# Mutating a minibinder against steroid Delta-isomerase

A phenylalanine near the C-terminus is the lone aromatic residue in this site on steroid Delta-isomerase from Gammaproteobacteria. The rest of the surface mixes aliphatic side chains, polar groups and exposed backbone.

Target sequence: MGNARLALEASRLSGQYVEQGNKAAWLDLFADDACVQDPVGVSPLDPEGCGHTGKSAIANFWDTVIAAGDIDFTIVSSHPAGDECANVVKMVNTLAGGITMQLDMVVVYRANDLGKIVSLKAYWDFEAVQQQLS

Starting binder, 86 residues: SSELERKFEGFGGVTEEAREIKERVVKPDFEYTEKNREEIKESAKNSEDPAEVLLILILIAGNIKDKERKKALEEVVRELKEELQQ

Modelled complex:
Amino acid sequence: MGNARLALEASRLSGQYVEQGNKAAWLDLFADDACVQDPVGVSPLDPEGCGHTGKSAIANFWDTVIAAGDIDFTIVSSHPAGDECANVVKMVNTLAGGITMQLDMVVVYRANDLGKIVSLKAYWDFEAVQQQLS
Amino acid sequence: SSELERKFEGFGGVTEEAREIKERVVKPDFEYTEKNREEIKESAKNSEDPAEVLLILILIAGNIKDKERKKALEEVVRELKEELQQ
Repeated sequence: MGNARLALEASRLSGQYVEQGNKAAWLDLFADDACVQDPVGVSPLDPEGCGHTGKSAIANFWDTVIAAGDIDFTIVSSHPAGDECANVVKMVNTLAGGITMQLDMVVVYRANDLGKIVSLKAYWDFEAVQQQLS
Repeated sequence: SSELERKFEGFGGVTEEAREIKERVVKPDFEYTEKNREEIKESAKNSEDPAEVLLILILIAGNIKDKERKKALEEVVRELKEELQQ
């Protein structure tokens, strides 16, 4: 039995904890050596495009990015397969200065046999954010 | 280094302008004088990617605990966003 169902459950909890602002519970979803790519690739949030690897880096991503705003995180559909789950997501982030940012994205979660997230990849285009901000 | 400096150490943007502005704004002794605020906005507008600078400033503002400093940066963010849309 693949880990797809574990990835699905972790993905749902991840969204819930992000909306609740529950950093400790959110971090506990990850394996010690997990990698978060949000967005995938080189971007202002990941200038080297290498991802945020390990709980210390993932905790810092929470503090700098996730915690900076009030996030509404809606899972539109979930597509578990293998050891992963791909979610179609609509996110609205209300940020400092009254600025609202809206993202349509796909987020892919891979889980290990313990149900911990080992990889989180968020697919969204920074160009769409640039158009909203400039 | 302060808590804000540590949080943003590995987070500085792709462009040199974004990194330079981040390094200034995260310092606990950075003052939001009219001159400094205009310099930030001009540097951002002259960047290859002004939206990147705006996003970085937004994220820093979300992490500032001092209410007066947070409000000052939020005002810069709002002004910069408005000026970029002209």

Every structure and outcome here is computed, with a score of the predicted interface standing in for experiment.

The binder's helix 4 lays Leu54, Leu55, Ile58 and Leu59 against hydrophobic target residues. Helix 1 meets the target helix bearing Thr64, while helix 5 lies along target Ala96, Gly97 and Ile99. Each trial mutates the baseline, meaning the best design so far, and is compared with it.

## Trial 1: K7Y+A61L

Binder Lys7 rests on target Asp63 and makes a backbone hydrogen bond to Asn60, while binder Ala61 grazes target Ala96. The pair is predicted to be severely damaging and is dropped. No reliable pose emerges, so contacts cannot show which enlargement is responsible.

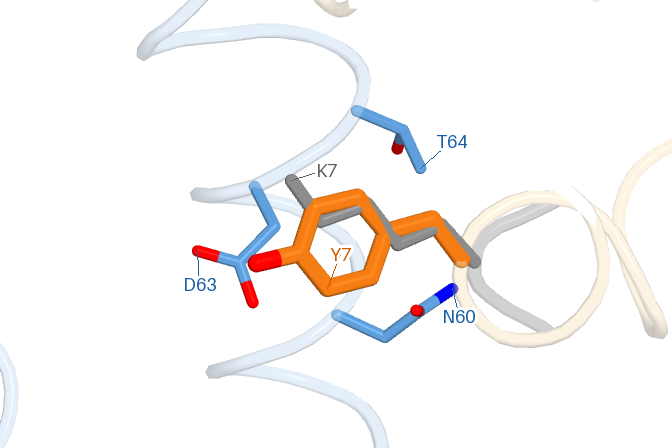
K7Y beside target Asn60, Asp63 and Thr64, with the old side chain gray, the new one orange and target residues blue. Dashes in these pictures mark polar contacts in a single prediction; the text goes by what most predictions agree on, which may be fewer bonds.

## Trial 2: L84D

Leu84, on the binder's helix 5, has no consistent target contact. Aspartate is inferior by the score, so leucine stays. The new side chain reaches target Ser134, but its charge or weaker helix propensity may cost more than that contact returns.

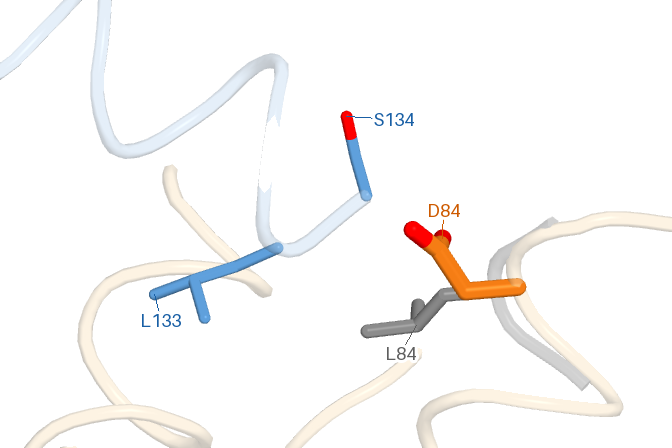
L84D near target Leu133 and Ser134.

## Trial 3: D49E+E52D

The binder's loop residue Asp49 hydrogen-bonds to target Gln130, and its Glu52, on helix 4, lies against target Pro44. The modelled interface deteriorates, and the baseline stands. Both contacts survive, and binder Leu55 and Ile56 gain packing on Pro44, so the contacts do not explain the decline.

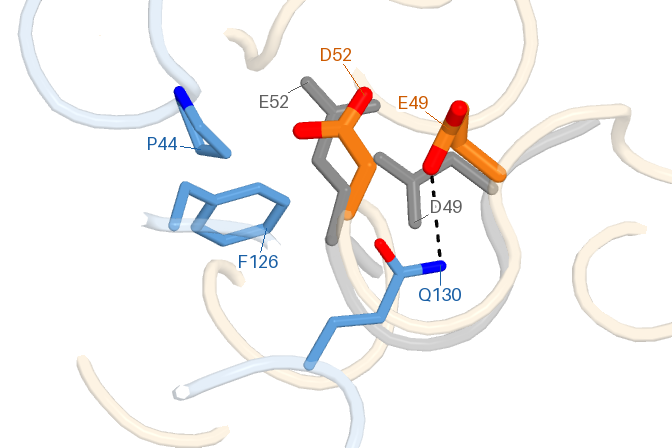
D49E and E52D with target Pro44, Phe126 and Gln130.

## Trial 4: E74Y+L84M

On the binder's helix 5, Glu74 sits against target Ala96 and Gly97, while Leu84 lacks a steady partner. This variant is far inferior by the score and is discarded. It cannot be placed with confidence. Tyrosine may crowd the target backbone, though the methionine's effect cannot be separated.

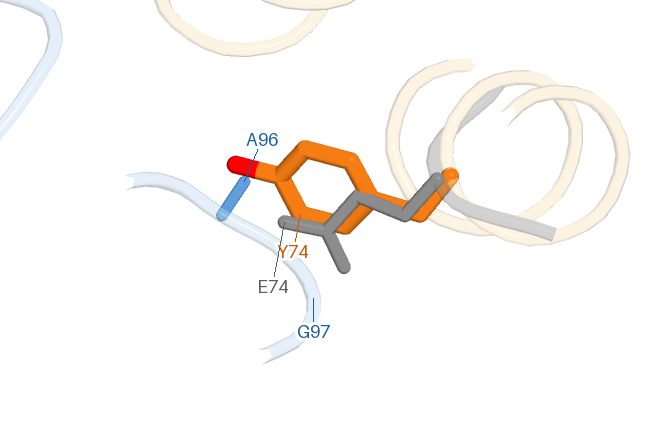
E74Y next to target Ala96 and Gly97.

## Trial 5: L59I

Binder Leu59, on helix 4, contacts target Val65. Its isomer is predicted to be damaging and is not kept. Ile59 only brushes target Leu45, Thr64 and Ala68, and binder Asn63 loses its hydrogen bond to the backbone of target Asp63. Branching closer to the main chain probably spoils the reach toward Val65.

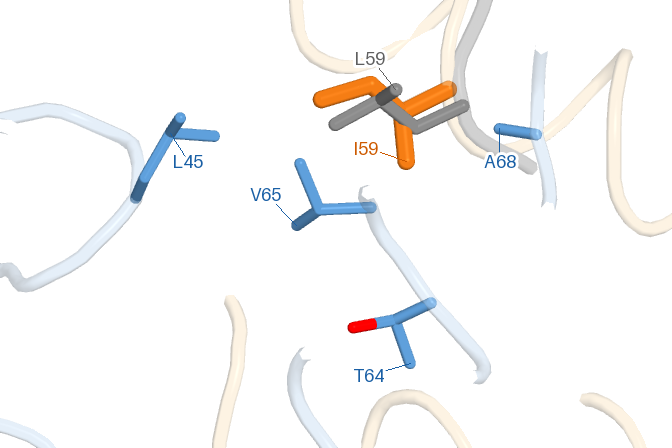
L59I among target Leu45, Thr64, Val65 and Ala68.

## Trial 6: V14I+E52D

In the binder, loop residue Val14 touches target Ser43, and Glu52 touches target Pro44. The combination is inferior by the score, leaving the baseline unchanged. Ile14 adds Pro44 to its contacts, while Asp52 scarcely reaches that proline. Shortening residue 52 is a plausible cause, but neither E52D trial isolates it.

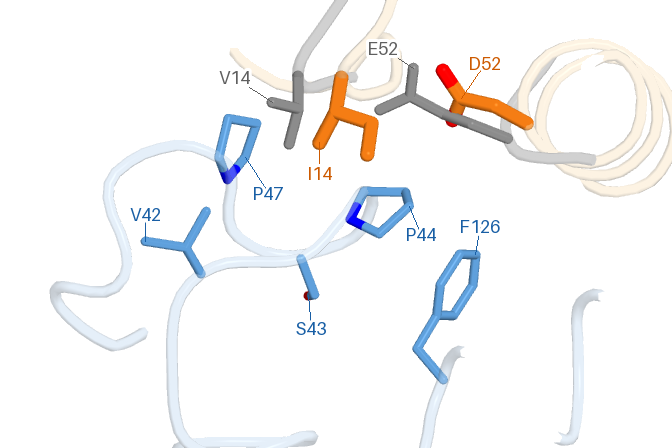
V14I and E52D with target Val42, Ser43, Pro44, Pro47 and Phe126.

## Trial 7: I58Y+E74V

Binder Ile58 nestles against target Leu95 and Ile99, and binder Glu74 covers target Ala96 and Gly97. The modelled interface deteriorates, so neither mutation is retained. Tyr58 keeps its packing and hydrogen-bonds to the backbone of target Asn93, while Val74 shifts to Leu95. Elsewhere, binder Asp49 loses its bond to Gln130, and binder Lys81 trades target Ile99 for Leu133. This rearrangement may outweigh the gains.

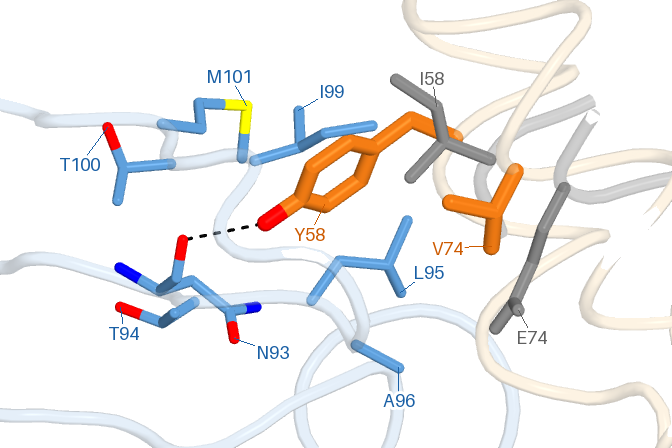
I58Y and E74V with target residues including Asn93, Leu95, Ala96 and Ile99.

## Trial 8: F8Y

Phe8, on the binder's helix 1, leans on target Thr64. With tyrosine the modelled interface improves greatly, and F8Y enters the baseline. The ring keeps its packing and gains a hydrogen bond to the Thr64 backbone, which binder Asn63 relinquishes. Binder Leu59 and Asn63 now reach target Ala68, and binder Glu74 bonds to the backbone of target Gly97. The added hydroxyl likely anchors helix 1 and helps neighbouring contacts settle.

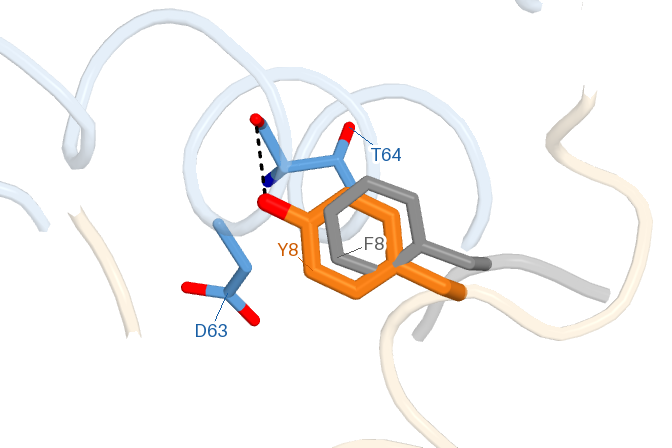
F8Y beside target Asp63 and Thr64.

## Trial 9: K7A+L59A

Binder Lys7 contacts target Asn60 and Asp63, and binder Leu59 spans target Val65 and Ala68. Trimming both is predicted to be strongly damaging, and the baseline holds. The binder adopts a different pose, with Ala7 on target Pro47 and Ala59 on target Pro44 and Leu45. One or both original side chains probably help set its orientation.

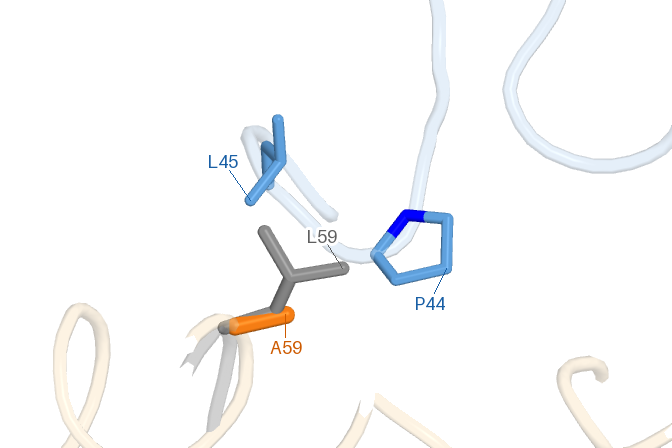
L59A with target Pro44 and Leu45, the baseline binder overlaid on the variant's pose.

## Trial 10: D49S+V77I

Binder Asp49 hydrogen-bonds to target Gln130, while Val77, on binder helix 5, skims target Ile99. Together the mutations are predicted to be advantageous, making the baseline F8Y+D49S+V77I. Ser49 only lightly touches target Phe126 and Gln130, and Ile77 still skims Ile99. However, binder Ala51 gains packing on Phe126, and binder Leu54 on target Ser134. A small, neutral residue at 49 may let helix 4 sit closer, although neither mutation can take sole credit.

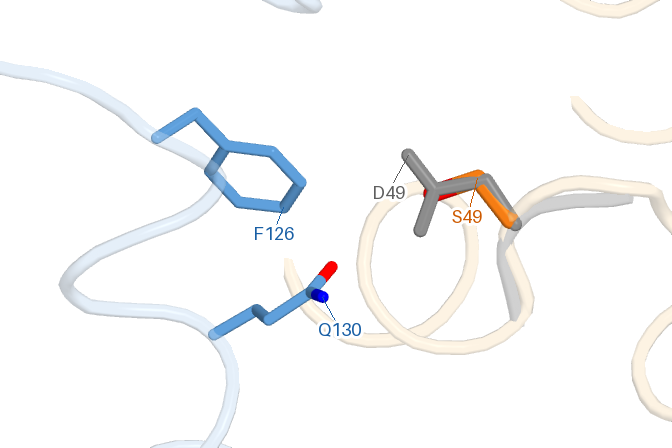
D49S near target Phe126 and Gln130.

## Trial 11: Y8V+N63W

Binder Tyr8 bonds to the backbone of target Thr64; binder Asn63 bonds to that of target Asp63 and touches Ala68. The variant is far inferior by the score and is set aside. No dependable pose results. Removing both polar side chains may release this edge, or tryptophan may simply not fit.

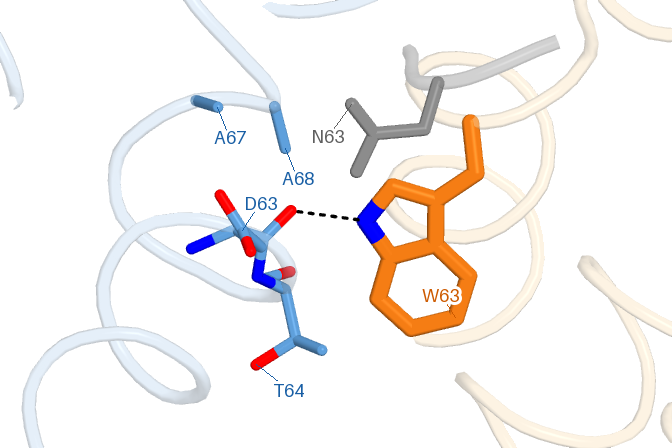
N63W with target Asp63, Thr64, Ala67 and Ala68.

## Trial 12: G62P

Gly62, in the binder's helix 4, makes glancing contact with target Ala68 and Ala96. Proline is predicted to be severely damaging, so glycine remains. The binder's placement becomes uncertain. Proline lacks the amide hydrogen needed for helical bonding and probably distorts this central helix.

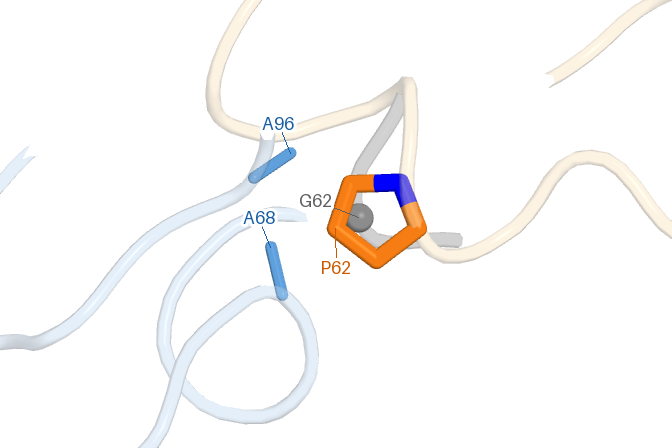
G62P near target Ala68 and Ala96, the variant overlaid on the baseline pose.

## Trial 13: V14H

In the current baseline, binder Val14 rests on target Pro47. Histidine is predicted to be tolerated, scoring about the same, and valine is kept. His14 meets the same proline, suggesting that this loop position has some freedom in size and polarity.

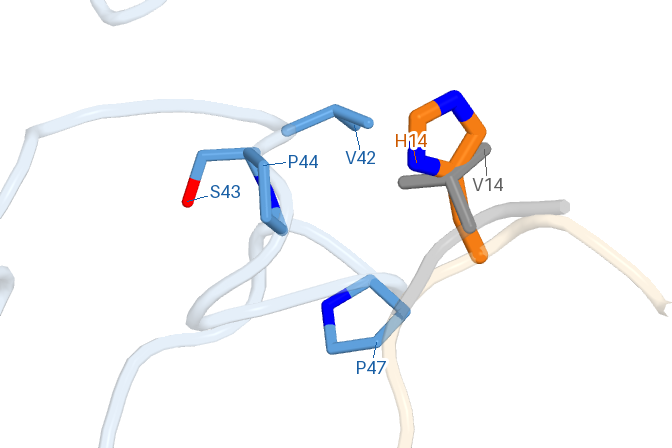
V14H alongside target Val42, Ser43, Pro44 and Pro47.

## Trial 14: L55F

Binder Leu55 sits among target Leu45, Phe126 and Leu133. The score is essentially unchanged, and the baseline keeps leucine. Phe55 exchanges Leu133 for target Met101 and Val129, while binder Leu54 and Leu59 lose target Ser134 and Val65, respectively. The ring's extra reach seems to be offset by looser packing nearby.

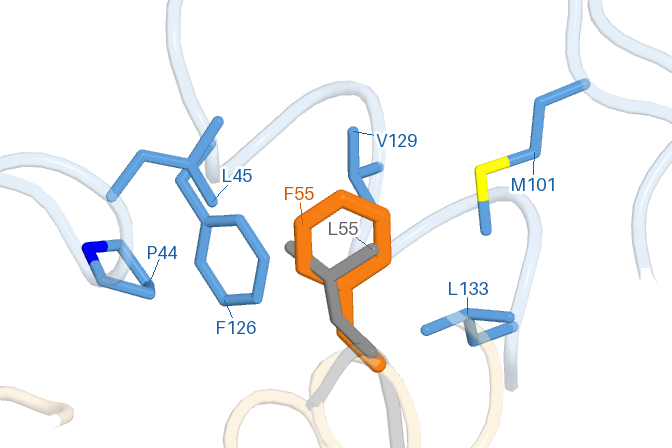
L55F among target Pro44, Leu45, Met101, Phe126, Val129 and Leu133.

## Trial 15: Y8F

Binder Tyr8 both packs against target Thr64 and bonds to its backbone. On reverting to phenylalanine, the modelled interface deteriorates sharply, so tyrosine stays. Phe8 retains only the packing. Binder Asn63 regains its Thr64 bond, but binder Phe11 loses Thr64 and binder Leu59 loses target Ala68. As in trial 8, the only chemical difference is the hydroxyl, supporting its role as an anchor.

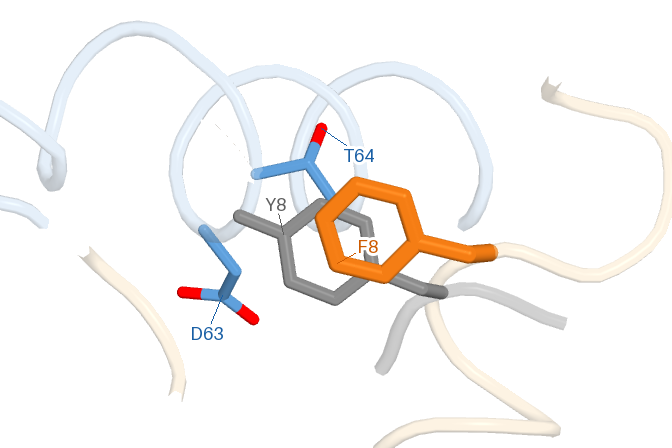
Y8F beside target Asp63 and Thr64.

## Trial 16: E74N

Binder Glu74 lies across target Ala96 and Gly97, hydrogen-bonding to the glycine's backbone. Asparagine is inferior by the score and is not adopted. It barely reaches either residue and loses the bond, probably because the shorter, neutral side chain cannot reproduce glutamate's geometry.

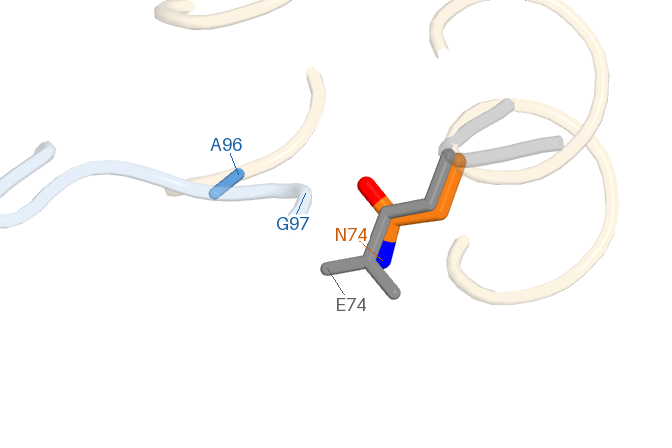
E74N next to target Ala96 and Gly97.

## Trial 17: L59Y

Target Val65 and Ala68 are the partners of binder Leu59. Tyrosine here is predicted to be highly damaging, and leucine remains. Tyr59 keeps both partners and adds target Leu45 and Leu95, but binder Leu54 loses target Ser134. Given the isoleucine and alanine variants, this position appears to depend on shape more than on added contact.

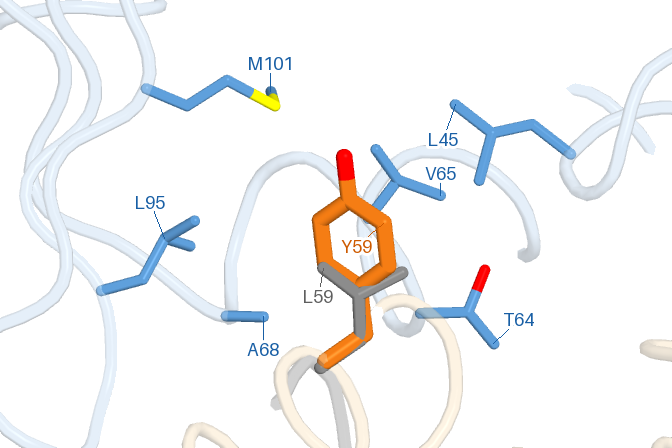
L59Y among target Leu45, Thr64, Val65, Ala68, Leu95 and Met101.

## Trial 18: L55W

Binder Leu55 occupies the patch formed by target Leu45, Phe126 and Leu133. With tryptophan the modelled interface deteriorates markedly, and the mutation is dropped. Trp55 additionally reaches target Met101, Trp124 and Val129, yet binder Phe11, Ala51 and Leu54 all lose packing. A space that accepts phenylalanine may be too tight for the larger indole, which could prop the binder away.

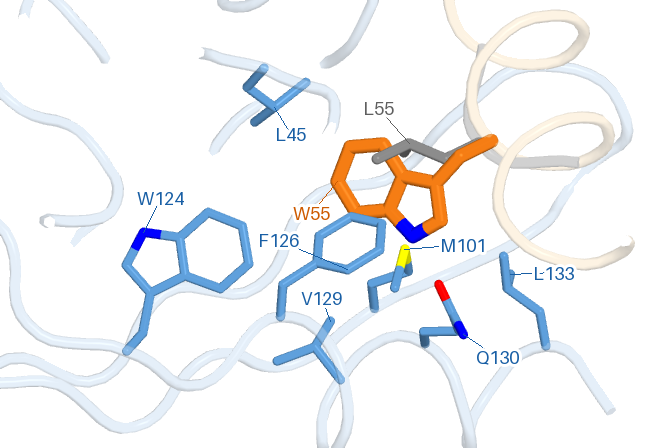
L55W with target residues including Leu45, Met101, Trp124, Phe126 and Leu133.

## Trial 19: E52T

Binder Glu52 bridges target Pro44 and Phe126. Threonine is far inferior by the score, so glutamate is retained. Thr52 keeps only Pro44. Binder Ser49 gains a bond to target Gln130, but binder Ala51 loses Phe126 and binder Asn63 loses target Ala68. Length likely matters, consistent with both aspartate variants, and threonine's low helix propensity may contribute.

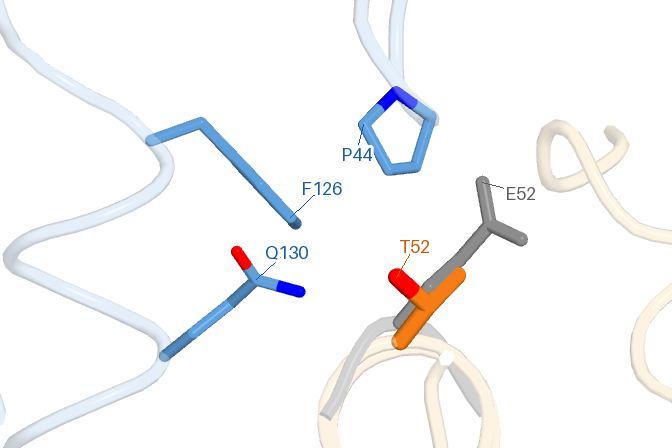
E52T with target Pro44, Phe126 and Gln130.

## The resulting design: F8Y+D49S+V77I

The best design carries these three mutations. It is far superior to the start by the score, and its interface is predicted with confidence.

Final sequence: SSELERKYEGFGGVTEEAREIKERVVKPDFEYTEKNREEIKESAKNSESPAEVLLILILIAGNIKDKERKKALEEVIRELKEELQQ

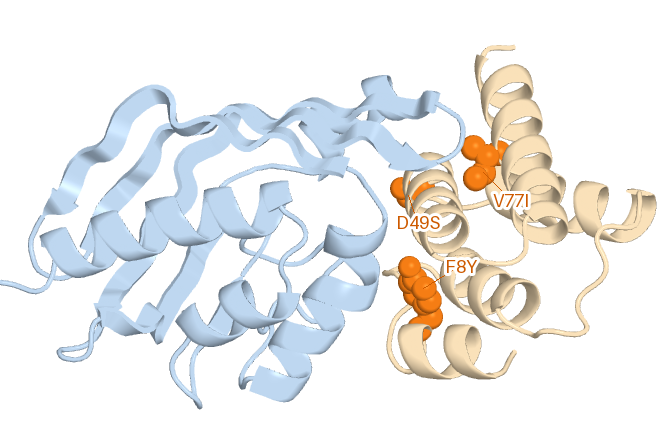
The final complex, with the target pale blue, the binder pale orange and the side chains from F8Y, D49S and V77I as orange spheres.

## What this target wants from a binder

The predictions favor a closely fitted aliphatic face on helix 4. Binder Leu54 and Leu55 cover the target's Leu45, Phe126 and Leu133 region, binder Ile58 meets target Leu95 and Ile99, and binder Leu59 meets target Val65 and Ala68. Position 55 accepts leucine or phenylalanine, whereas 59 prefers leucine to everything else tried.

Around that face, they favor polar side chains that reach the target's backbone. The clearest is binder Tyr8 at target Thr64, followed by binder Glu74 at target Gly97. Binder Asn63 bonds similarly to target Asp63 but is never changed alone. A long side chain such as glutamate suits binder position 52, Ser49 and Ile77 are favored as a pair, and position 14 accepts valine or histidine.

In the binder, the predictions argue against removing the Tyr8 hydroxyl, shortening residue 52 or 74, or placing tryptophan at 55, tyrosine at 59, proline at 62 or aspartate at 84. A larger side chain can touch more of this target and still give a poorer modelled interface, so the contacts its neighbours lose deserve equal attention.